Client: The target is 7,8-dihydroneopterin aldolase from Cyanophyceae: MRDRLIVSGLRYYGYTGLDEAERALGQWFEVDFELWADLRPAALSGQLCDSLDYRSAVAGIAELVKSNQFVLIESLAEAIAEMVLRETGASKAKIRLTKCHPPIPELTGRVTVEIVRP

The starting minibinder is: SPKEREERRLVAAIRETNRENEVVWKLILRLQARAAAAGEESPGGREARREERRLRRILDALMRIAQRLMYRLIQLLKQ

The two are predicted to dock like this:
């Protein structure tokens, strides 16, 4: 299946981080995700029940980012992927999770993990 | 102690910087909604996108400040 639903630009304050100070005080994360599924049934029927439930996925991502204190952002990304596949029934998901400004003195940019599941 | 006072100052500064970040982000969301309502290619839509780009630079600066403060806190706590 080549059809995708893409949600981008999600931004949440989260507590995942290697340092205890990061987990105590938090920082901003960005999330983008893509869901693979056949979009034709919803398009032809016009019925919401035939559509991917990306709203539930967004709510679940928000909860996972806000409520977890993983050490590694890979663990948060994995949890997000598992949840969106379960909640939406998509055949495949891509998760892009960014720590916007990690507390690393030489790193002037961002750190992103991008995973595809299954 | 001097260390405890500095710790409290850093924690307060980090929290305040993140609060300011949230305010700027909410303004960006409002500008995105305004651009969508006005039409992306309209004069109002183009103006809203220009203002959004300006606010995003402020947002990035706030995030860099918070992360530098966080790094200083991490180093202080290792002492």
């Amino acid at each position: 299946m080549r059809d995708r639903l893409i949600v981008s630009g999600l931004r949440y304050y989260g507590y995942t981080g290697l340092d205890e100070a990061e987990r105590a005080l938090g920082q901003w994360f960005e999330v983008d995700f893509e869901l693979w599924a056949d979009l034709r049934p919803a398009a032809l029927s016009g019925q919401l029940c035939d559509s991917l439930d990306y709203r539930s996925a967004v709510a679940g991502i928000a909860e996972l980012v806000k409520s977890n204190q993983f050490v590694l952002i890979e663990s948060l990304a994995e949890a997000i992927a598992e949840m969106v596949l379960r909640e939406t029934g998509a055949s495949k998901a891509k998760i892009r999770l960014t720590k916007c400004h990690p507390p690393i003195p030489e790193l002037t940019g961002r750190v992103t993990v991008e995973i595809v599941r299954p | 102690s001097p260390k405890e006072r500095e710790e409290r100052r850093l924690v307060a500064a980090i929290r305040e910087t993140n609060r300011e970040n949230e305010v700027v982000w909410k303004l960006i969301l409002r500008l995105q909604a305004r651009a969508a309502a006005a039409g992306e290619e309209s004069p109002g839509g183009r103006e809203a996108r220009r203002e959004e780009r300006r606010l995003r630079r402020i947002l990035d600066a706030l995030m860099r400040i918070a992360q530098r403060l966080m790094y200083r806190l991490i180093q202080l706590l290792k002492q």

Consultant: All structures and binding effects here are computed estimates that await experimental confirmation.

Client: On binder helix 1, Ile14 touches target Leu25, and Glu22 touches target Trp28. Up, down, or flat: binding after Ile14→Leu/Glu22→Arg?

Consultant: Down, by prediction. Leu14 keeps its contact, but Arg22 finds no steady partner, and binder Met70 loses target Leu25. Reduced packing may be the cost. The starting design remains the template.

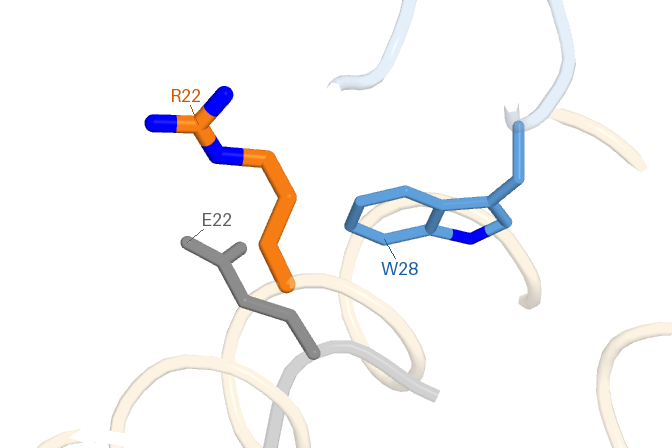
Glu22→Arg beside target Trp28, with the old side chain gray, the new one orange and the target blue. Here and below, any dashes link polar atoms that lie close in one sampled model; the discussion ignores those that don't recur across predictions.

Client: On helix 2, Met63 lies against target Trp28, Cys100 and His101, and Tyr71 against target Pro103 and Pro105. Is Met63→Asp/Tyr71→Trp predicted to bind less well than the template?

Consultant: No, far better binding is predicted, and this becomes the template. Asp63 trades the Trp28 contact for a salt bridge to target Arg11, while Trp71 covers both prolines. Binder Asn18 and Arg64 gain hydrogen bonds to target His101 and the Cys100 backbone, respectively. This polar network plausibly helps.

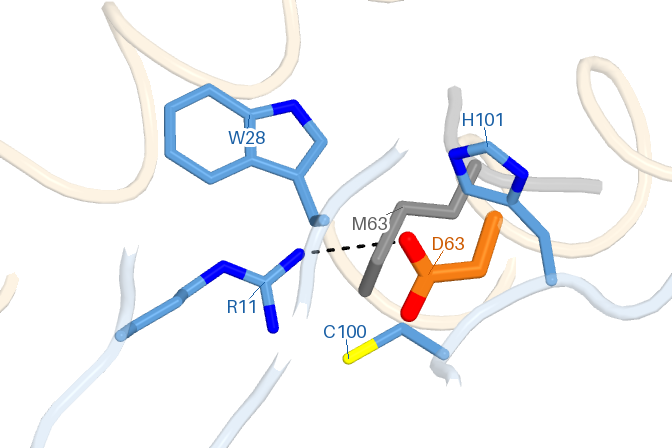
Met63→Asp with target Arg11, Trp28, Cys100 and His101.

Client: Also on helix 2, Ala66 touches target His101, and Leu77 grazes target Ala21. What is the expected outcome of Ala66→Gln/Leu77→Met?

Consultant: Likely impaired relative to the template. Both contacts persist, but binder Asn18, Asp63 and Arg64 lose their links to target His101, Cys100 and Thr108, respectively. A larger residue at 66 may disturb its neighbors.

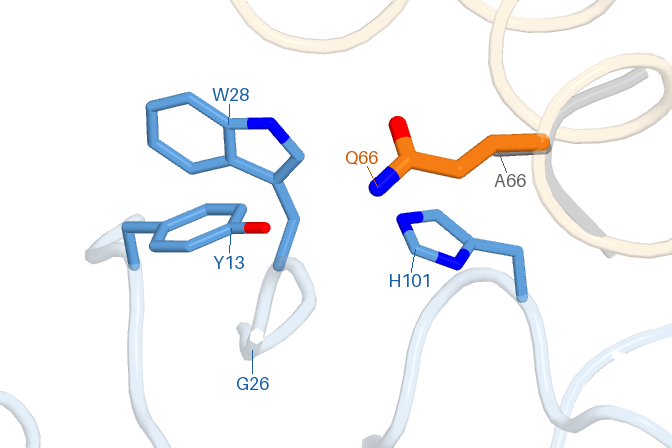
Ala66→Gln with target Tyr13, Gly26, Trp28 and His101.

Client: Val11, on helix 1, rests on target Leu25. Is binding enhanced by Val11→Arg/Leu77→Lys?

Consultant: No, it is predicted to diminish. The binder's new Arg11 still touches Leu25, and Lys77 forms salt bridges with target Asp19 and Glu20. However, binder Arg64 releases target Cys100 and Thr108. Peripheral salt bridges, competing with water, may not repay that loss.

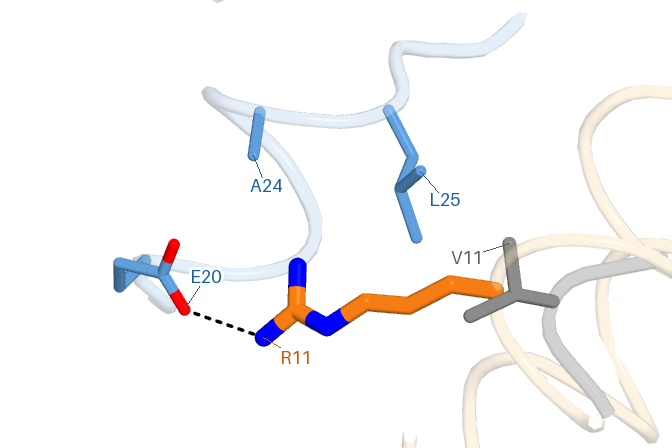
Binder Val11→Arg with target Glu20, Ala24 and Leu25.

Client: Binder Asn21 hydrogen-bonds to target Arg11 and touches Trp28, while Arg64 holds the target's Cys100 backbone and Thr108. Which direction does binding move with Asn21→Tyr/Arg64→Tyr?

Consultant: It stays about flat in the prediction, so the template stands. Tyr21 keeps the hydrogen bond and adds packing against target Arg11 and His101. That may offset Tyr64 disengaging and binder Asp63 losing its salt bridge.

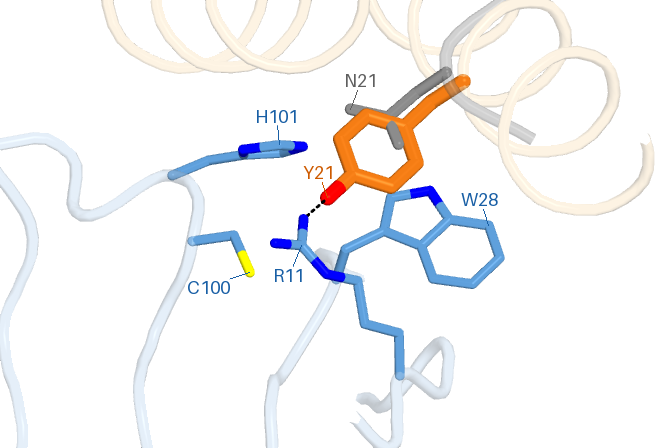
Asn21→Tyr with target Arg11, Trp28, Cys100 and His101.

Client: Is binding worse or better with Glu22→Trp/Arg64→Leu, replacing a partner of target Trp28 and that same arginine?

Consultant: Worse, as modelled. Trp22 still meets Trp28, but leucine's side chain cannot donate the hydrogen bond and makes no lasting contact. Here, perhaps, nothing compensates for losing arginine.

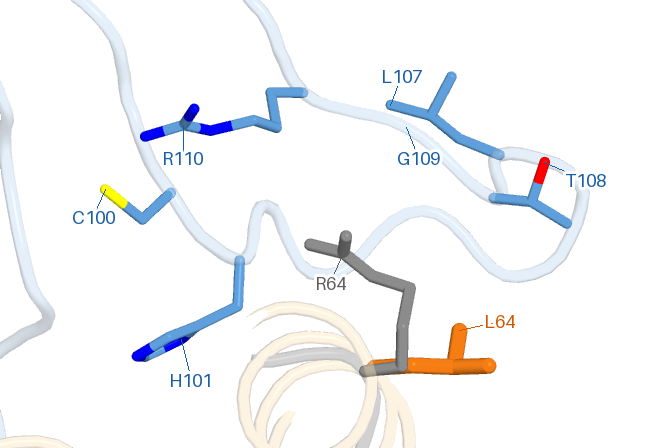
Arg64→Leu with target Cys100, His101 and Leu107 through Arg110.

Client: Thr17, on helix 1, has no steady partner, and Trp71 covers target Pro103 and Pro105. Up, down, or flat after Thr17→Val/Trp71→Tyr?

Consultant: Roughly flat, by prediction, and neither is kept. Val17 stays unengaged, and Tyr71 covers the same prolines. Either ring seems adequate, suggesting that Asp63 drove the earlier gain.

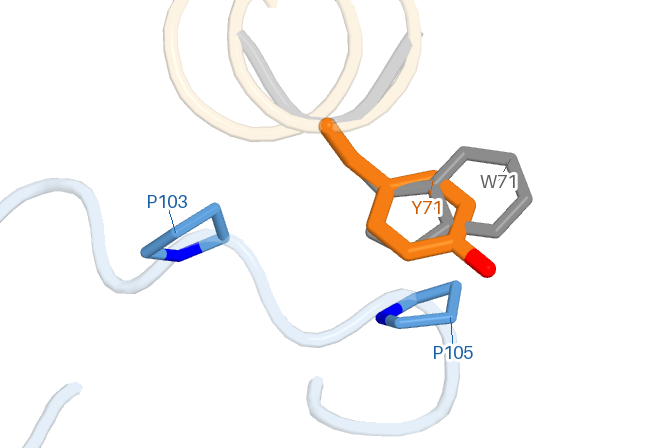
Trp71→Tyr with target Pro103 and Pro105.

Client: Binder Met70 spans target Ala21, Glu22, Leu25 and Pro103, and binder Asn21 bonds to target Arg11. Would Asn21→Ser/Met70→Val be expected to bind less well than the template?

Consultant: No, comparable binding is expected, and the template stays. Ser21 hydrogen-bonds to target Trp28, Val70 reaches only Pro103, and binder Asp63 loses its salt bridge. The contacts don't readily explain this tolerance.

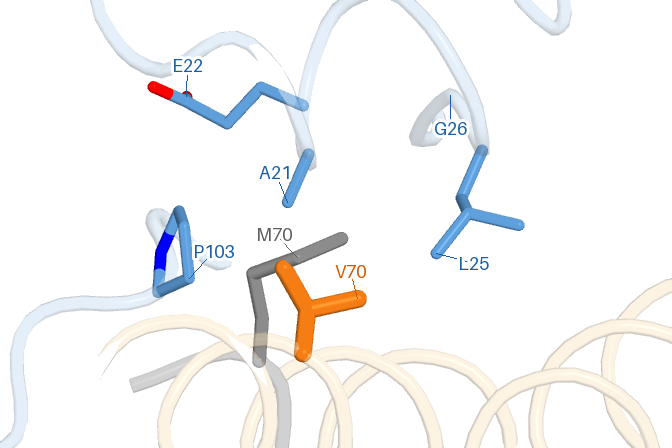
Met70→Val with target Ala21, Glu22, Leu25 and Pro103.

Client: On helix 2, Ile74 sits against target Asp19 and Pro103, and Ala66 against target His101. Is binding enhanced by Ala66→Glu/Ile74→Met?

Consultant: No, a large drop is predicted. Met74 keeps both partners, and Glu66 hydrogen-bonds to His101. As with Gln66, though, binder Asn18 loses His101 and binder Arg64 loses target Thr108. Crowding at 66 is plausible, but methionine's flexibility could also contribute.

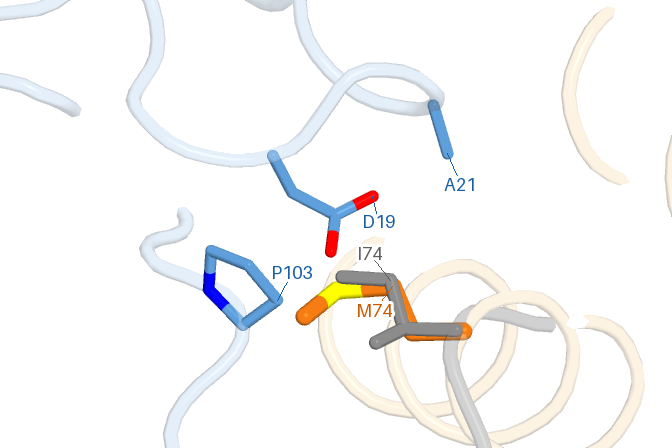
Ile74→Met with target Asp19, Ala21 and Pro103.

Client: Asn18, on helix 1, hydrogen-bonds to target Tyr13 and His101, and binder Asp63 pairs with target Arg11. Which direction does binding move with Asn18→Glu/Asp63→Tyr?

Consultant: Upward, by prediction, so both join Trp71 in the template. Glu18 lies against Tyr13 and hydrogen-bonds to target Trp28 and His101. Tyr63 hydrogen-bonds to Arg11 while contacting target Trp28, Cys100 and His101. It seems to combine methionine's packing with aspartate's polar link, though either mutation could supply the gain.

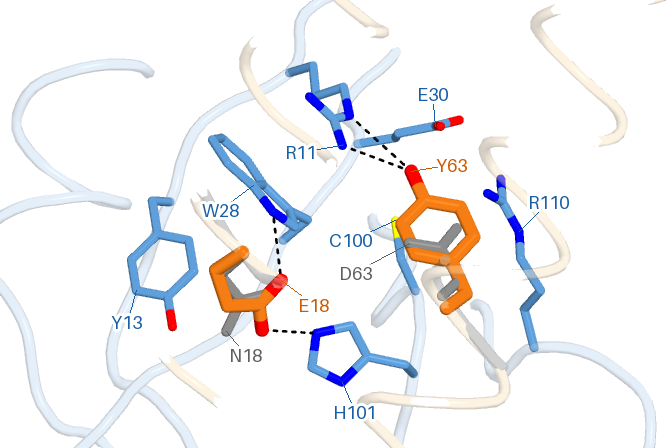
Asn18→Glu/Asp63→Tyr with target Arg11, Tyr13, Trp28 and His101.

Client: Binder Asn21 still meets target Arg11 and Trp28, and Ile74 meets target Asp19 and Pro103. Is binding worse or better with Asn21→Glu/Ile74→His?

Consultant: Far worse, as computed. Glu21 gains a salt bridge to Arg11 but leaves Trp28, while His74 hydrogen-bonds to Asp19 but leaves Pro103. Binder Glu18 and Tyr63 also lose Trp28. The new polar links apparently cannot replace contact with those rings.

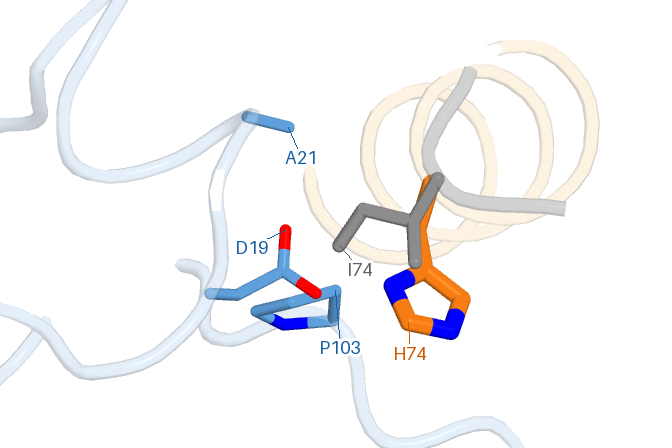
Ile74→His with target Asp19, Ala21 and Pro103.

Client: Binder Glu18 bonds to target Trp28 and His101, and Tyr63 to target Arg11. Up, down, or flat after Glu18→Asn/Tyr63→Phe?

Consultant: Down is the prediction. Asn18 bonds to target Tyr13 instead. Phe63 preserves the packing but lacks the hydroxyl for Arg11, suggesting that the template's hydrogen bonds matter at one or both positions.

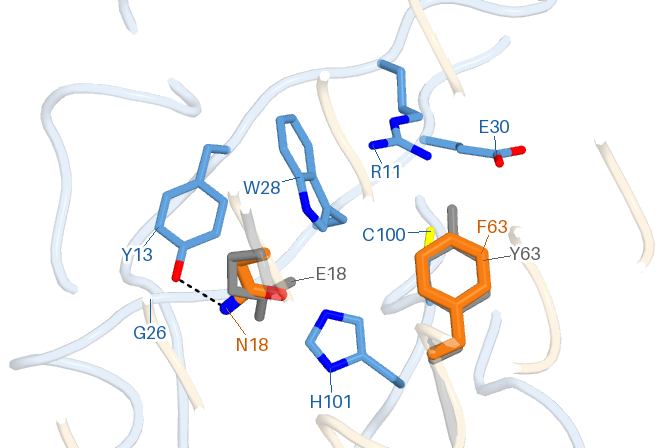
Glu18→Asn/Tyr63→Phe with target Arg11, Tyr13, Trp28 and His101.

Client: Binder Gln67, a turn beyond Tyr63, also touches target His101, and hydrogen-bonds to the target backbone at Ile104 and Leu107. Is Tyr63→Leu/Gln67→Leu expected to bind less well than the template?

Consultant: Yes, it is predicted to bind far less well. No reliable bound arrangement emerges, so the new contacts are unknown. Neither leucine side chain can hydrogen-bond, which may leave helix 2 poorly anchored.

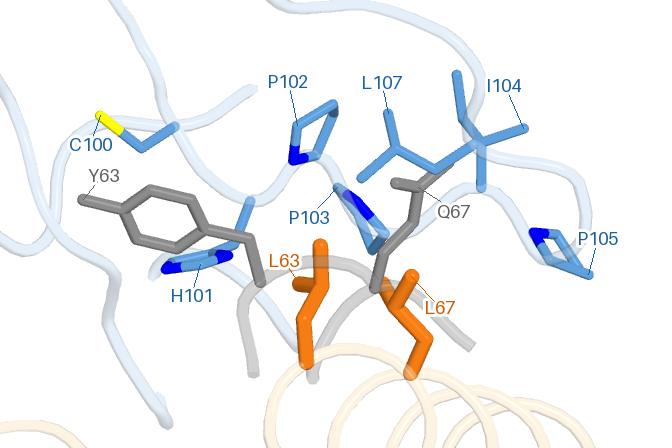
Tyr63→Leu/Gln67→Leu with target Cys100 through Pro105 and Leu107.

Client: At the same positions, what is the expected outcome of Tyr63→Ser/Gln67→Val?

Consultant: Likely impaired relative to the template. Ser63 touches only target His101. Val67 meets target His101 and Pro103 without the backbone bonds, and binder Trp71 loses Pro103. The shorter side chains probably grip this loop less fully.

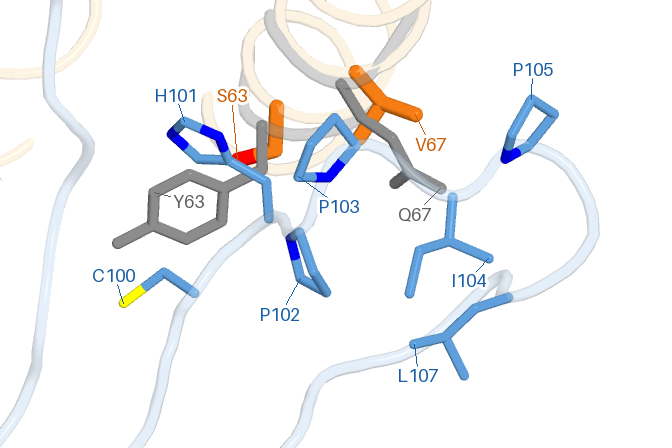
Tyr63→Ser/Gln67→Val with target Cys100 through Pro105 and Leu107.

Client: Binder Glu18 and Tyr63 both engage target Trp28 and His101. Is binding enhanced by Glu18→Asn/Tyr63→Glu?

Consultant: No, it is expected to diminish. Asn18 bonds to target Tyr13 and His101, and Glu63 forms salt bridges with target Arg11 and Arg110. But Glu63 also loses Trp28 and approaches target Glu30, so repulsion and lost packing may outweigh the attraction.

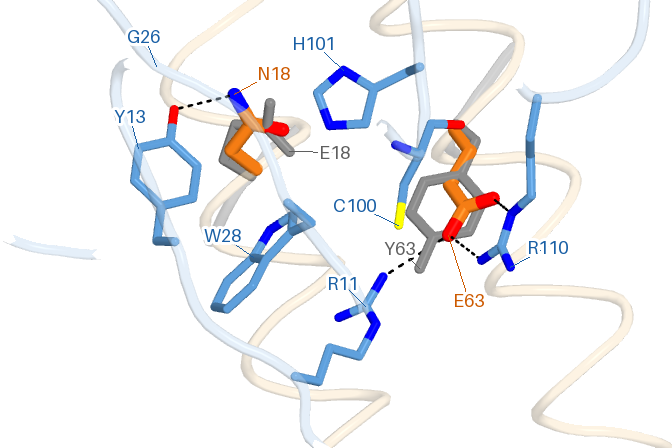
Glu18→Asn/Tyr63→Glu with target Arg11, Tyr13, Trp28, His101 and Arg110.

Client: Trp25, on helix 1, leans on target Arg11, and binder Met70 sits between a target helix and Pro103. Which direction does binding move with Trp25→Gln/Met70→Tyr?

Consultant: Sharply downward, by prediction, and the binder cannot be placed with confidence. Tyrosine may be too bulky there, or Arg11 may need the tryptophan's broad face; this design cannot separate the two.

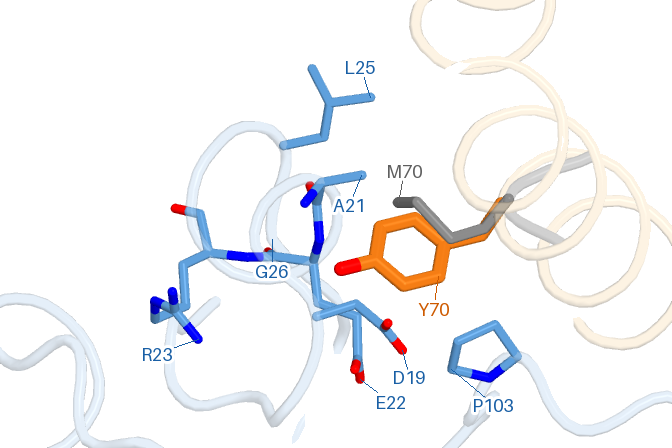
Met70→Tyr laid onto the template's pose, with target Ala21, Glu22, Leu25 and Pro103.

Client: On helix 1, Arg15 brushes target Leu25, and Asn21 bonds to target Arg11. Is binding worse or better with Arg15→Ser/Asn21→Ile?

Consultant: Worse, as modelled. Ser15 has no steady partner. Ile21 touches target Trp28, but binder Tyr63 no longer does. Unlike the tolerated tyrosine and serine, isoleucine offers no side-chain hydrogen bond, which may matter.

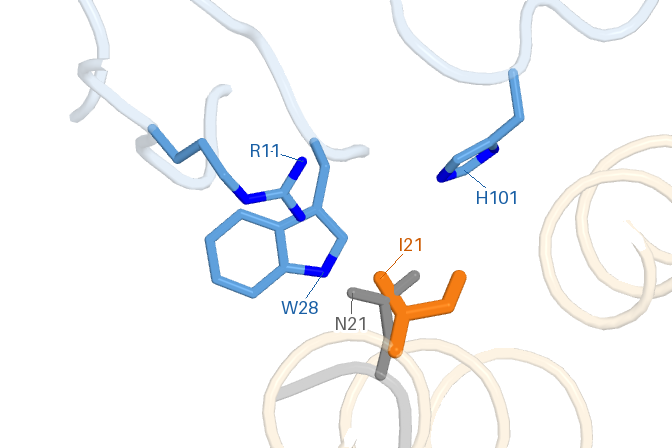
Asn21→Ile with target Arg11, Trp28 and His101.

Client: Binder Tyr63 reaches target Arg11, Trp28, Cys100 and His101, and Ile74 reaches target Asp19 and Pro103. Up, down, or flat after Tyr63→His/Ile74→Tyr?

Consultant: Far down, by prediction, with no trustworthy complex to inspect. Histidine may lack tyrosine's reach, or a ring at 74 may fit poorly.

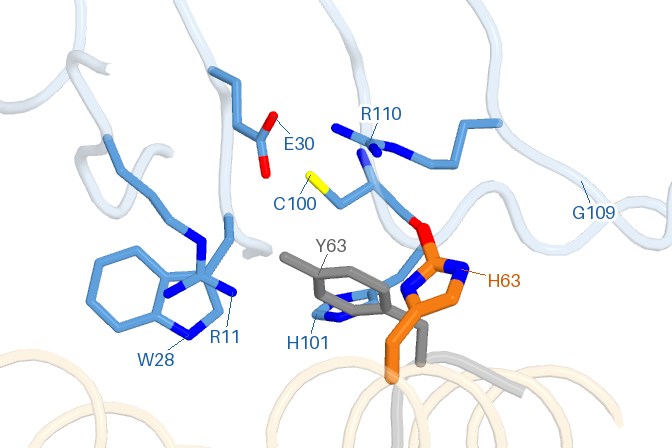
Tyr63→His with target Arg11, Trp28, Glu30, Cys100 and His101.

Client: Which design comes out best overall?

Consultant: The one carrying Asn18→Glu/Met63→Tyr/Tyr71→Trp, with a confidently modelled interface and far better predicted binding than the start: SPKEREERRLVAAIRETERENEVVWKLILRLQARAAAAGEESPGGREARREERRLRRILDALYRIAQRLMWRLIQLLKQ

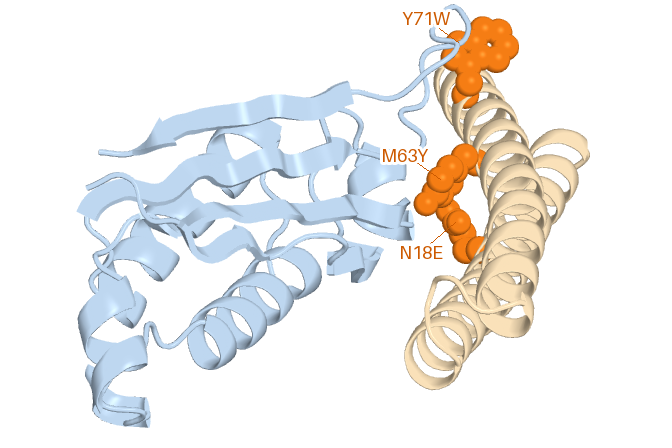
The whole final complex, with the target pale blue, the binder pale orange and side chains that differ from the start as orange spheres.

Client: What does this target want from a binder?

Consultant: The predictions favor packing combined with hydrogen bonds around target Arg11, Trp28 and His101. On the binder, that means Tyr63 together with Glu18, a neutral hydrogen-bonding residue at 21, and support from Glu22 and Trp25, with Val11 and Ile14 covering target Leu25. Along the target's proline-rich loop, they favor a small binder residue at 66, Gln67 for the backbone bonds, methionine or possibly valine at 70, an aromatic ring at 71 and isoleucine at 74.

They disfavor enlarging binder positions 66 or 70, removing the hydrogen bonds at 63 and 67, and adding salt bridges at the expense of contact with target Trp28. Because the mutations come in pairs, these single-position preferences remain inferences.